# Binding a PilZ domain: reading a two-helix interface change by change

## The target and its site

The target is a PilZ domain-containing protein from Oryzomicrobium, and the sequence used may be one domain of a longer chain. PilZ domains are best known as bacterial receptors for the signaling molecule cyclic di-GMP.

Target sequence: MIEHRMHRRFPVRWPVAIVFDHAAERSTYRGLTWDLSLGGAAILSERNLFVPGTVTLLISVPPLYPDHRQPLIEVRAKMAYTVLSNTHDCFRLGIRFEQFKDNGEQRLLDCLQARYEIIA

Every structure and binding effect described here is a computed prediction; nothing has been measured.

The site combines three kinds of surface. Target strands supply a greasy patch of P15, L32, W34 and L44. Around it lie charges: R13, R30 and R92 are positive, while E46 and D89 are negative. To one side, a loop carries P62, P63, Y65 and P66.

The binder is a 70-residue minibinder that meets this site with helix 1 and helix 3.

Starting binder sequence: QFGLEVRLDARAIALDLAHQFGVSPEEALEVFGEVYPRVARENPNSLEKFLLKLFLSIEKRFAEIVRERQ

Modelled complex:
Amino acid sequence: MIEHRMHRRFPVRWPVAIVFDHAAERSTYRGLTWDLSLGGAAILSERNLFVPGTVTLLISVPPLYPDHRQPLIEVRAKMAYTVLSNTHDCFRLGIRFEQFKDNGEQRLLDCLQARYEIIA
Amino acid sequence: QFGLEVRLDARAIALDLAHQFGVSPEEALEVFGEVYPRVARENPNSLEKFLLKLFLSIEKRFAEIVRERQ
């Protein structure tokens, strides 16, 4: 109850990459946001990627300006839950954001404000 | 199966991916027109599964297009 008043969730369909940074091995999986907030996202995936620990999430956001390349928003995050959405090949992953790289949080807010009117 | 609102959302996914891959909007819409009806037919009962499968299918096609240009 209290958390959702701080973090409105938006129904955006933005590509993501989920990066597992193990010491000797790195794996990357593609997903699509089902919804997203400043505090987390629900991500659609063909794989059940629920693991303990922190992962890196790379979020592809639409450009704020025409013909301007947008860098990916990088955020360290933890998997909070997973549920089977319909069949064994579509999972909804609940991901909680912990630490944005650089100005990623502000850039995410800017993209959401450009698409939705956010009232403080 | 899915209505216009879903089709417009799906079209936006394709155009955003095209931008990321350096694929022209015209090529993206061509791929979208080929992929959308097939994936919708194959996944008629779940919007989540449909959008995920559509996204992955279009991404694969764009990767193939870019690879063929090398």
């Amino acid at each position: 109850m209290i958390e959702h008043r701080m973090h409105r969730r938006f129904p955006v369909r933005w590509p993501v990459a989920i990066v597992f940074d193990h010491a000797a091995e790195r794996s990357t999986y593609r997903g699509l946001t089902w919804d997203l907030s400043l505090g987390g996202a629900a991500i659609l995936s063909e794989r059940n990627l629920f693991v303990p620990g922190t992962v890196t999430l790379l979020i592809s956001v639409p450009p704020l300006y025409p013909d301007h390349r947008q860098p990916l928003i990088e955020v360290r995050a933890k998997m909070a839950y997973t549920v089977l959405s319909n069949t064994h090949d579509c999972f909804r992953l609940g991901i909680r954001f912990e630490q944005f790289k650089d100005n990623g949080e502000q850039r995410l807010l800017d993209c959401l404000q450009a698409r939705y009117e956010i009232i403080a | 199966q899915f209505g216009l609102e879903v089709r417009l959302d799906a079209r936006a996914i394709a155009l955003d991916l095209a931008h990321q891959f350096g694929v022209s909007p015209e090529e993206a819409l061509e791929v979208f027109g080929e992929v959308y009806p097939r994936v919708a037919r194959e996944n008629p009962n779940s919007l989540e599964k449909f959008l995920l499968k559509l996204f992955l299918s279009i991404e694969k096609r764009f990767a193939e297009i870019v690879r063929e240009r090398q």

In the starting model, the binder's helix 3 does most of the work. L47, L52 and F55 cover nonpolar surface, E48 pairs with the target's R92, E59 with R30, and K49 and K53 with the acids. Helix 1 adds I13 against R13, L17 against P15, and a hydrogen bond from Q20 to S60. This is the first baseline.

## The center of helix 3

Round 1 makes Q20E/L52M, one change on each helix. The pair is expected to reduce affinity by a large margin, and the baseline stays. Before the changes, Q20 hydrogen-bonds to the target's S60, and L52 fills a spot formed by L44, S45, E46 and C90. The variant has no reliable predicted placement, so its new contacts can't be read. Possibly the negative charge of E20 or the different shape of M52 is at fault, but the round doesn't separate them.

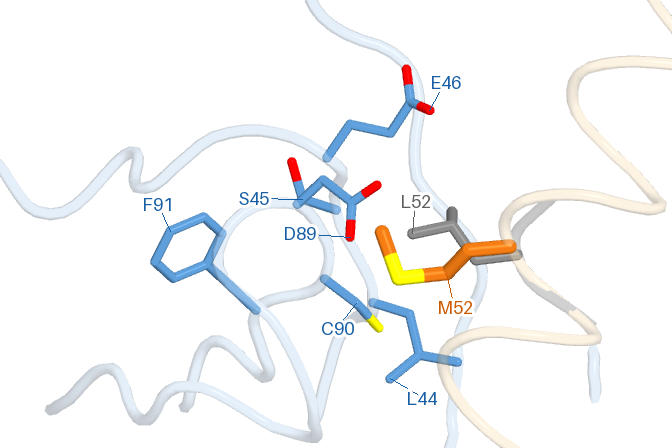
L52M, with the old side chain in gray, the new one in orange and target residues L44, S45, E46, D89, C90 and F91 in blue; the variant is laid onto the earlier design's pose. Only one of the repeated predictions is pictured each time, with dashes for its possible hydrogen bonds; the discussion ignores those that don't recur across predictions.

Round 2 tries E48F/K49I, swapping two neighboring charged residues on helix 3 for nonpolar ones. This is computed to be strongly unfavorable, so the baseline holds. E48 had a salt bridge with the target's R92, a hydrogen bond to S85 and contact with W34 and L44; K49 had a salt bridge with D89. Neither F48 nor I49 can form a salt bridge, which probably matters here, although the model doesn't settle on a trustworthy pose.

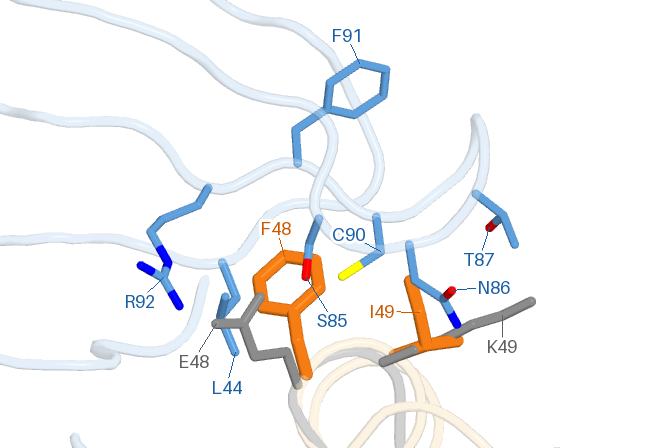
E48F and K49I, laid onto the earlier design's pose, with target residues L44, S85, N86, T87, C90, F91 and R92.

Round 3 pairs G3S, in a loop near the binder's start, with L51F in the middle of helix 3. Together they are expected to enhance affinity, and both carry forward into a new baseline. S3, like G3, has no steady contact with the target. L51 only grazed R13, L32 and W34, whereas F51 sits firmly against R13 and W34. A larger aromatic side chain plausibly suits that spot. D16 also gains contact with P62, while Q20 loses its hydrogen bond to S60.

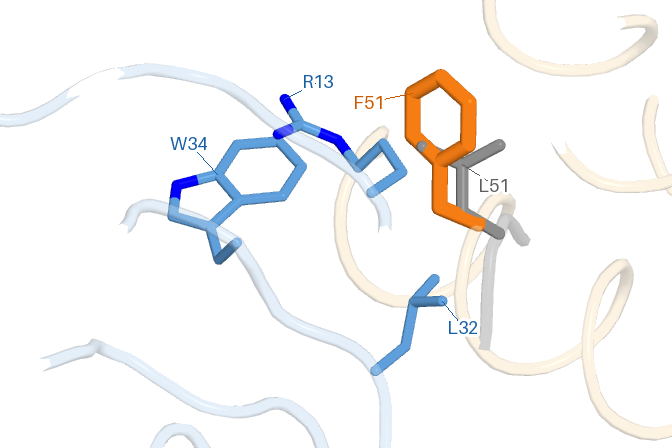
L51F beside target residues R13, L32 and W34.

Round 4 reverses two charges on helix 3 with E48K/E59K. The result is computed to be far less favorable than the baseline, which remains. In the baseline these glutamates pair with two target arginines, E48 with R92 and E59 with R30. Lysines would put positive charge near positive charge, a likely source of repulsion. No dependable pose emerges to show where the lysines go.

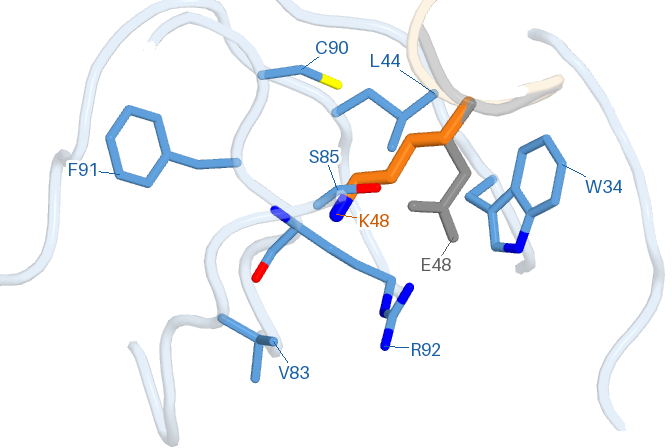
E48K, laid onto the earlier design's pose, with target residues W34, L44, V83, S85, C90, F91 and R92.

## The proline loop and the edges of the helices

Round 5 combines H19Q/Q20M on helix 1 with E48D on helix 3. It is expected to reduce affinity, and the baseline is kept. Q19 still rests on the target's P63, and M20 gains contact with P15, S60 and P62. D48 keeps the salt bridge with R92 but loses the hydrogen bond to S85 and the contact with W34. The shorter acid may simply reach less of the site, though three changes arrive together.

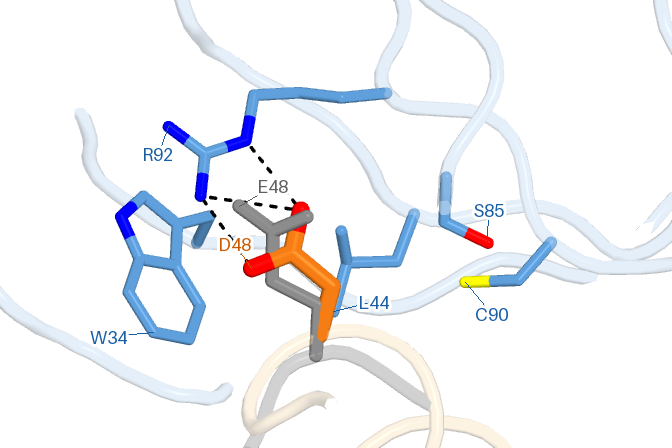
E48D among target residues W34, L44, S85, C90 and R92.

Round 6 makes D16L on helix 1, S46T in the loop before helix 3, and E59D near that helix's far end. The set is computed to be strongly unfavorable, leaving the baseline in place. L16 moves from the target's P62 to P15, T46 loses a marginal contact with N86, and D59 still pairs with R30. The whole binder also shifts on the target. Swapping a charged residue for a greasy one at 16 may favor that shift, but the contacts don't prove it.

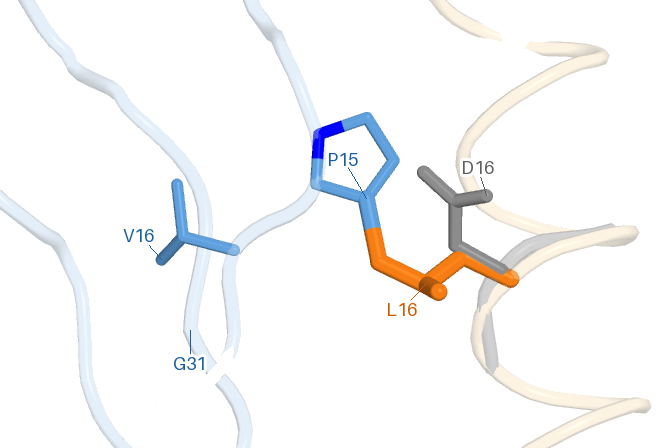
D16L, with the old binder laid onto the new pose, near target residues P15, V16 and G31.

Round 7 brings D9G/D16S on helix 1 and E59R on helix 3. It is predicted to be unfavorable, and the baseline stands. S16 keeps its contact with the target's P62 and adds a hydrogen bond to Q70, I13 reaches L32, and Q20 regains its bond to S60. Against these gains, R59 replaces a salt bridge with a like charge close to R30. That repulsion is the likeliest cost visible in the contacts. G9, like D9, has no steady contact.

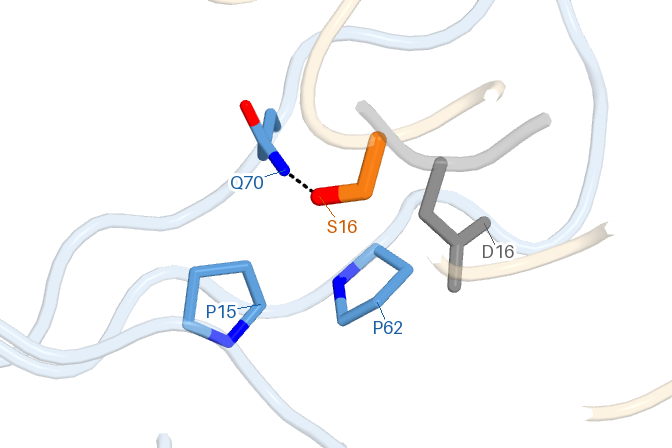
D16S with target residues P15, P62 and Q70.

## Anchors facing R13 and E46

Round 8 alters three nonpolar side chains: I13M on helix 1 and L52A/L56M on helix 3. A large loss of affinity is expected, so the baseline doesn't move. I13 had covered the target's R13, L52 the L44, S45, E46 and C90 spot, and L56 had rested on E46. Alanine at 52 is much smaller than leucine and would probably leave space unfilled. With no well-defined pose, the share of each change stays unknown.

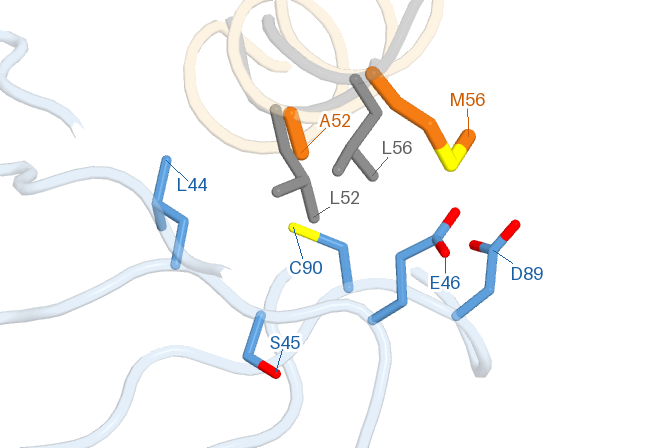
L52A and L56M, laid onto the earlier design's pose, with target residues L44, S45, E46, D89 and C90.

Round 9 takes F51L/L52G on helix 3, returning position 51 to its original leucine. The pair is computed to be far worse than the baseline, which is retained. F51 had covered the target's R13 and W34, with L52 beside it on L44, S45, E46 and C90. Glycine has no side chain to fill that second spot, so lost nonpolar contact is a reasonable inference. Again, the binder's placement is too uncertain to read.

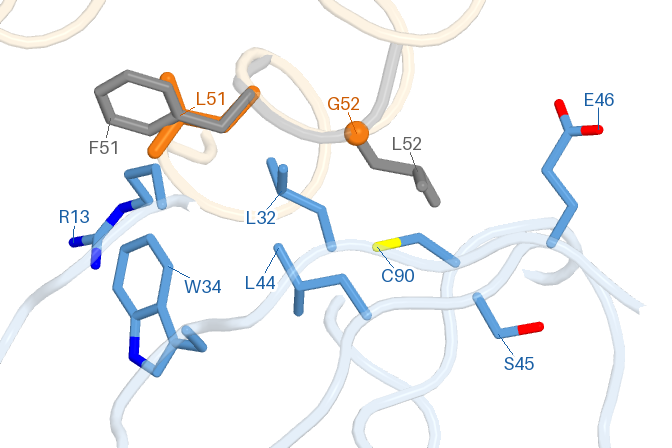
L52G and F51L, laid onto the earlier design's pose, with target residues R13, L32, W34, L44, S45, E46 and C90.

Round 10 tests I13A on helix 1 with K53R on helix 3. This is expected to reduce affinity, and the baseline persists. A13 still touches the target's R13, but with a smaller side chain. K53 had paired with both E46 and D89; R53 pairs only with E46. Either the smaller residue or the missing salt bridge could explain the drop.

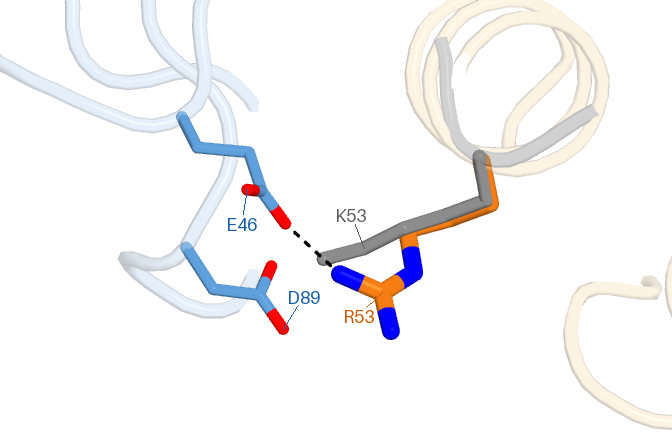
K53R with target residues E46 and D89.

Round 11 makes F2H near the binder's start, D9E on helix 1 and F50V on helix 3. The trio is computed to be favorable, and all three changes join the new baseline. Positions 2 and 50 have no steady target contact before or after. D9 had none either, but the longer E9 forms a salt bridge with the target's R13. K49 gains a hydrogen bond to T87, while K53 loses its pairing with E46. The new opposite-charge pair at R13 is the clearest candidate for the gain, though no round isolates it.

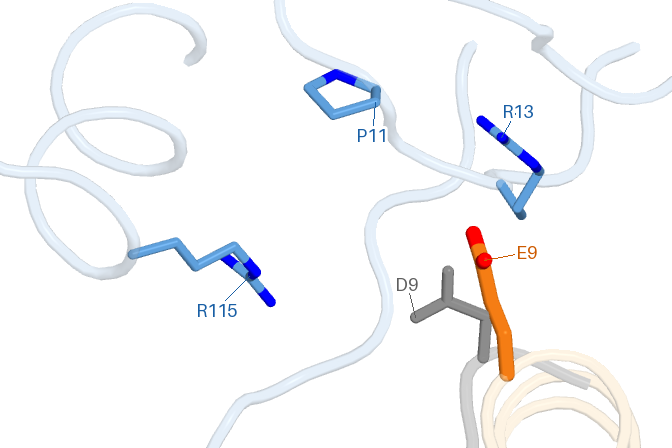
D9E near target residues P11, R13 and R115.

Round 12 puts F51D beside L52A on helix 3. The expected effect is a large reduction in affinity, and the baseline remains. F51 lies against the target's R13 and W34, and L52 against L44, S45, E46 and C90. D51 could in principle attract R13, but it gives up the aromatic surface facing W34, while A52 shrinks its neighbor. The model finds no pose worth trusting, so this remains an inference.

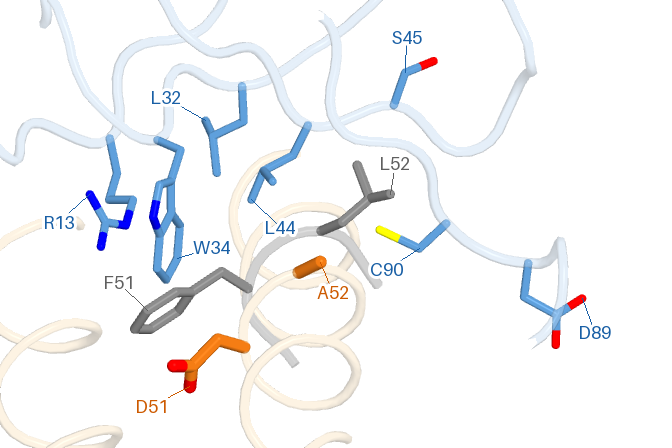
L52A and F51D, laid near target residues R13, L32, W34, L44, S45, D89 and C90.

## The aromatic pair and the proline loop

Round 13 changes three helix 3 residues, L47V/F51Y/F55Y. It is computed to be unfavorable, and the baseline is unchanged. V47 stays on the target's W34, and Y51 keeps R13 and W34. Y55 holds P15 and L32 but loses R30 and G31. D16 trades P62 for a salt bridge with R115, K53 regains E46, and H19 loses P66, including its side chain's hydrogen bond to that residue's backbone. The added tyrosine hydroxyls may fit this largely nonpolar surface less well.

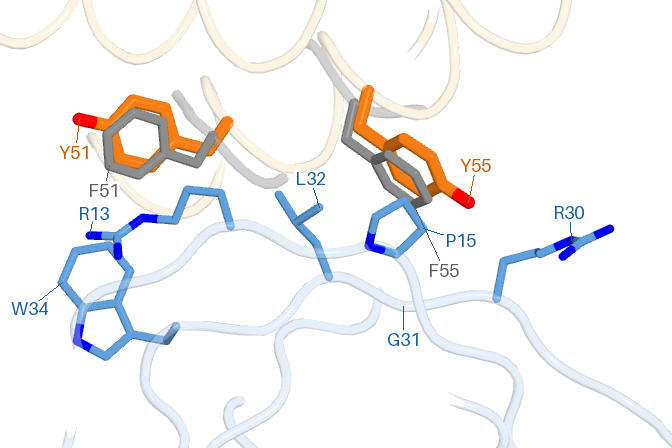
F55Y and F51Y with target residues R13, P15, R30, G31, L32 and W34.

Round 14 keeps F51Y/F55Y but pairs them with Q20I on helix 1, leaving L47 alone. This too is expected to reduce affinity, and the baseline stays. I20 leaves the target's Q70 for P15 and S60. Y51 again keeps its partners, while Y55 loses only R30. Salt bridges from D16 to R115 and from K53 to E46 appear, but H19 loses P66, L47 loses W34, and K49 loses its bond to T87. The tyrosines are shared with round 13, which makes them suspects, not proven causes.

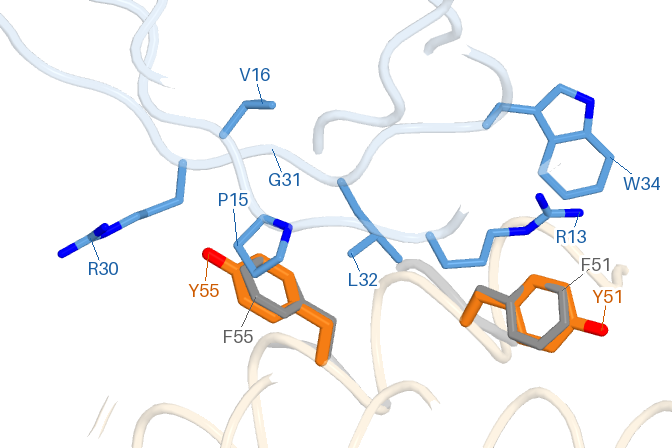
F55Y and F51Y with target residues R13, P15, V16, R30, G31, L32 and W34.

Round 15 joins Q20N on helix 1 to L47I/F51W on helix 3. A large loss is computed, and the baseline holds. N20 hydrogen-bonds to the target's Q70, and I47 remains on W34. W51 keeps R13 but exchanges W34 for L32. Meanwhile E9 loses its salt bridge with R13, and D16 loses P62. The bulkier tryptophan may not fit where phenylalanine does, though the combination hides its share.

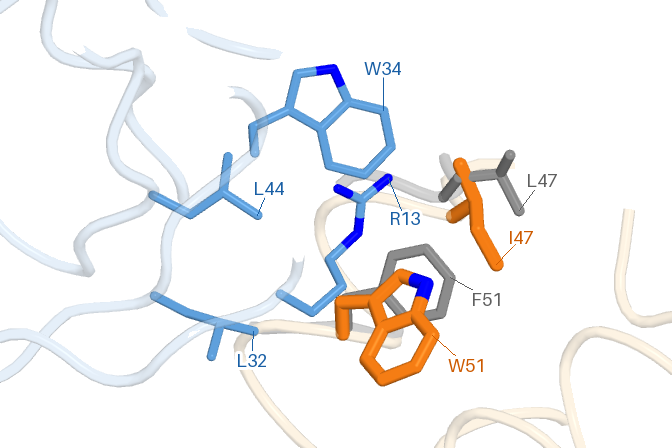
F51W and L47I with target residues R13, L32, W34 and L44.

Round 16 makes H19L/Q20I on helix 1 and L47V on helix 3. The set is expected to enhance affinity, and all three changes are carried forward. L19 stays on the target's P63 and P66 without H19's hydrogen bond. I20 moves from Q70 to P15 and P62, V47 remains on W34, and K53 regains its salt bridge with E46. E9 loses some contact with R13 but keeps the salt bridge. Nonpolar side chains beside prolines are a plausible reason for the gain.

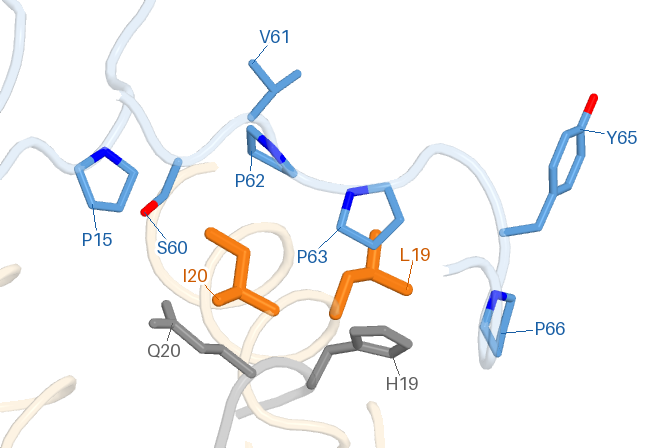
Q20I and H19L with target residues P15, S60, V61, P62, P63, Y65 and P66.

## The complete interface

The best design overall is the one from round 16, combining G3S, L51F, F2H, D9E, F50V, H19L, Q20I and L47V. It is predicted to bind far better than the start, with a confidently modelled interface.

Final binder sequence: QHSLEVRLEARAIALDLALIFGVSPEEALEVFGEVYPRVARENPNSVEKVFLKLFLSIEKRFAEIVRERQ

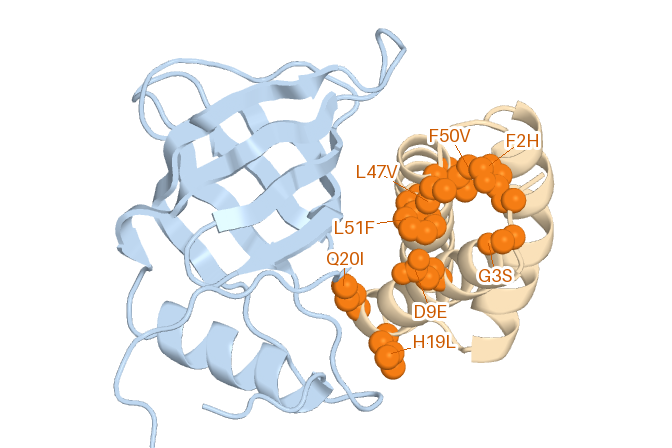
The whole final complex, with the target in pale blue, the binder in pale orange and the side chains that differ from the start as orange spheres.

## What this target wants from a binder

The predictions favor a nonpolar core on helix 3. Leucine at 52 looks most demanding: methionine, alanine and glycine all appear only in rounds with large predicted losses, always with other changes. At 51, phenylalanine is favored against R13 and W34; leucine, aspartate, tryptophan and tyrosine all accompany losses. F55 is best left as phenylalanine, while 47 tolerates valine against W34, since L47V occurs in both a losing and a winning set.

Charges should oppose those on the target. Glutamate at 48 suits R92 and S85, and neither phenylalanine, lysine nor the shorter aspartate matches it. An acid at 59 suits R30, where lysine and arginine bring like charge. Lysines at 49 and 53 suit D89 and E46, and glutamate at 9 can reach R13.

On helix 1, the predictions favor isoleucine at 13 and nonpolar side chains at 19 and 20, facing the prolines. Position 20 depends on its company, because Q20I appears in one losing round and one winning one. D16 is safest kept, although its two replacements were never tested alone. The things to avoid are positive charge facing R30 or R92, a shrunken residue at 52, and polar or oversized replacements for F51.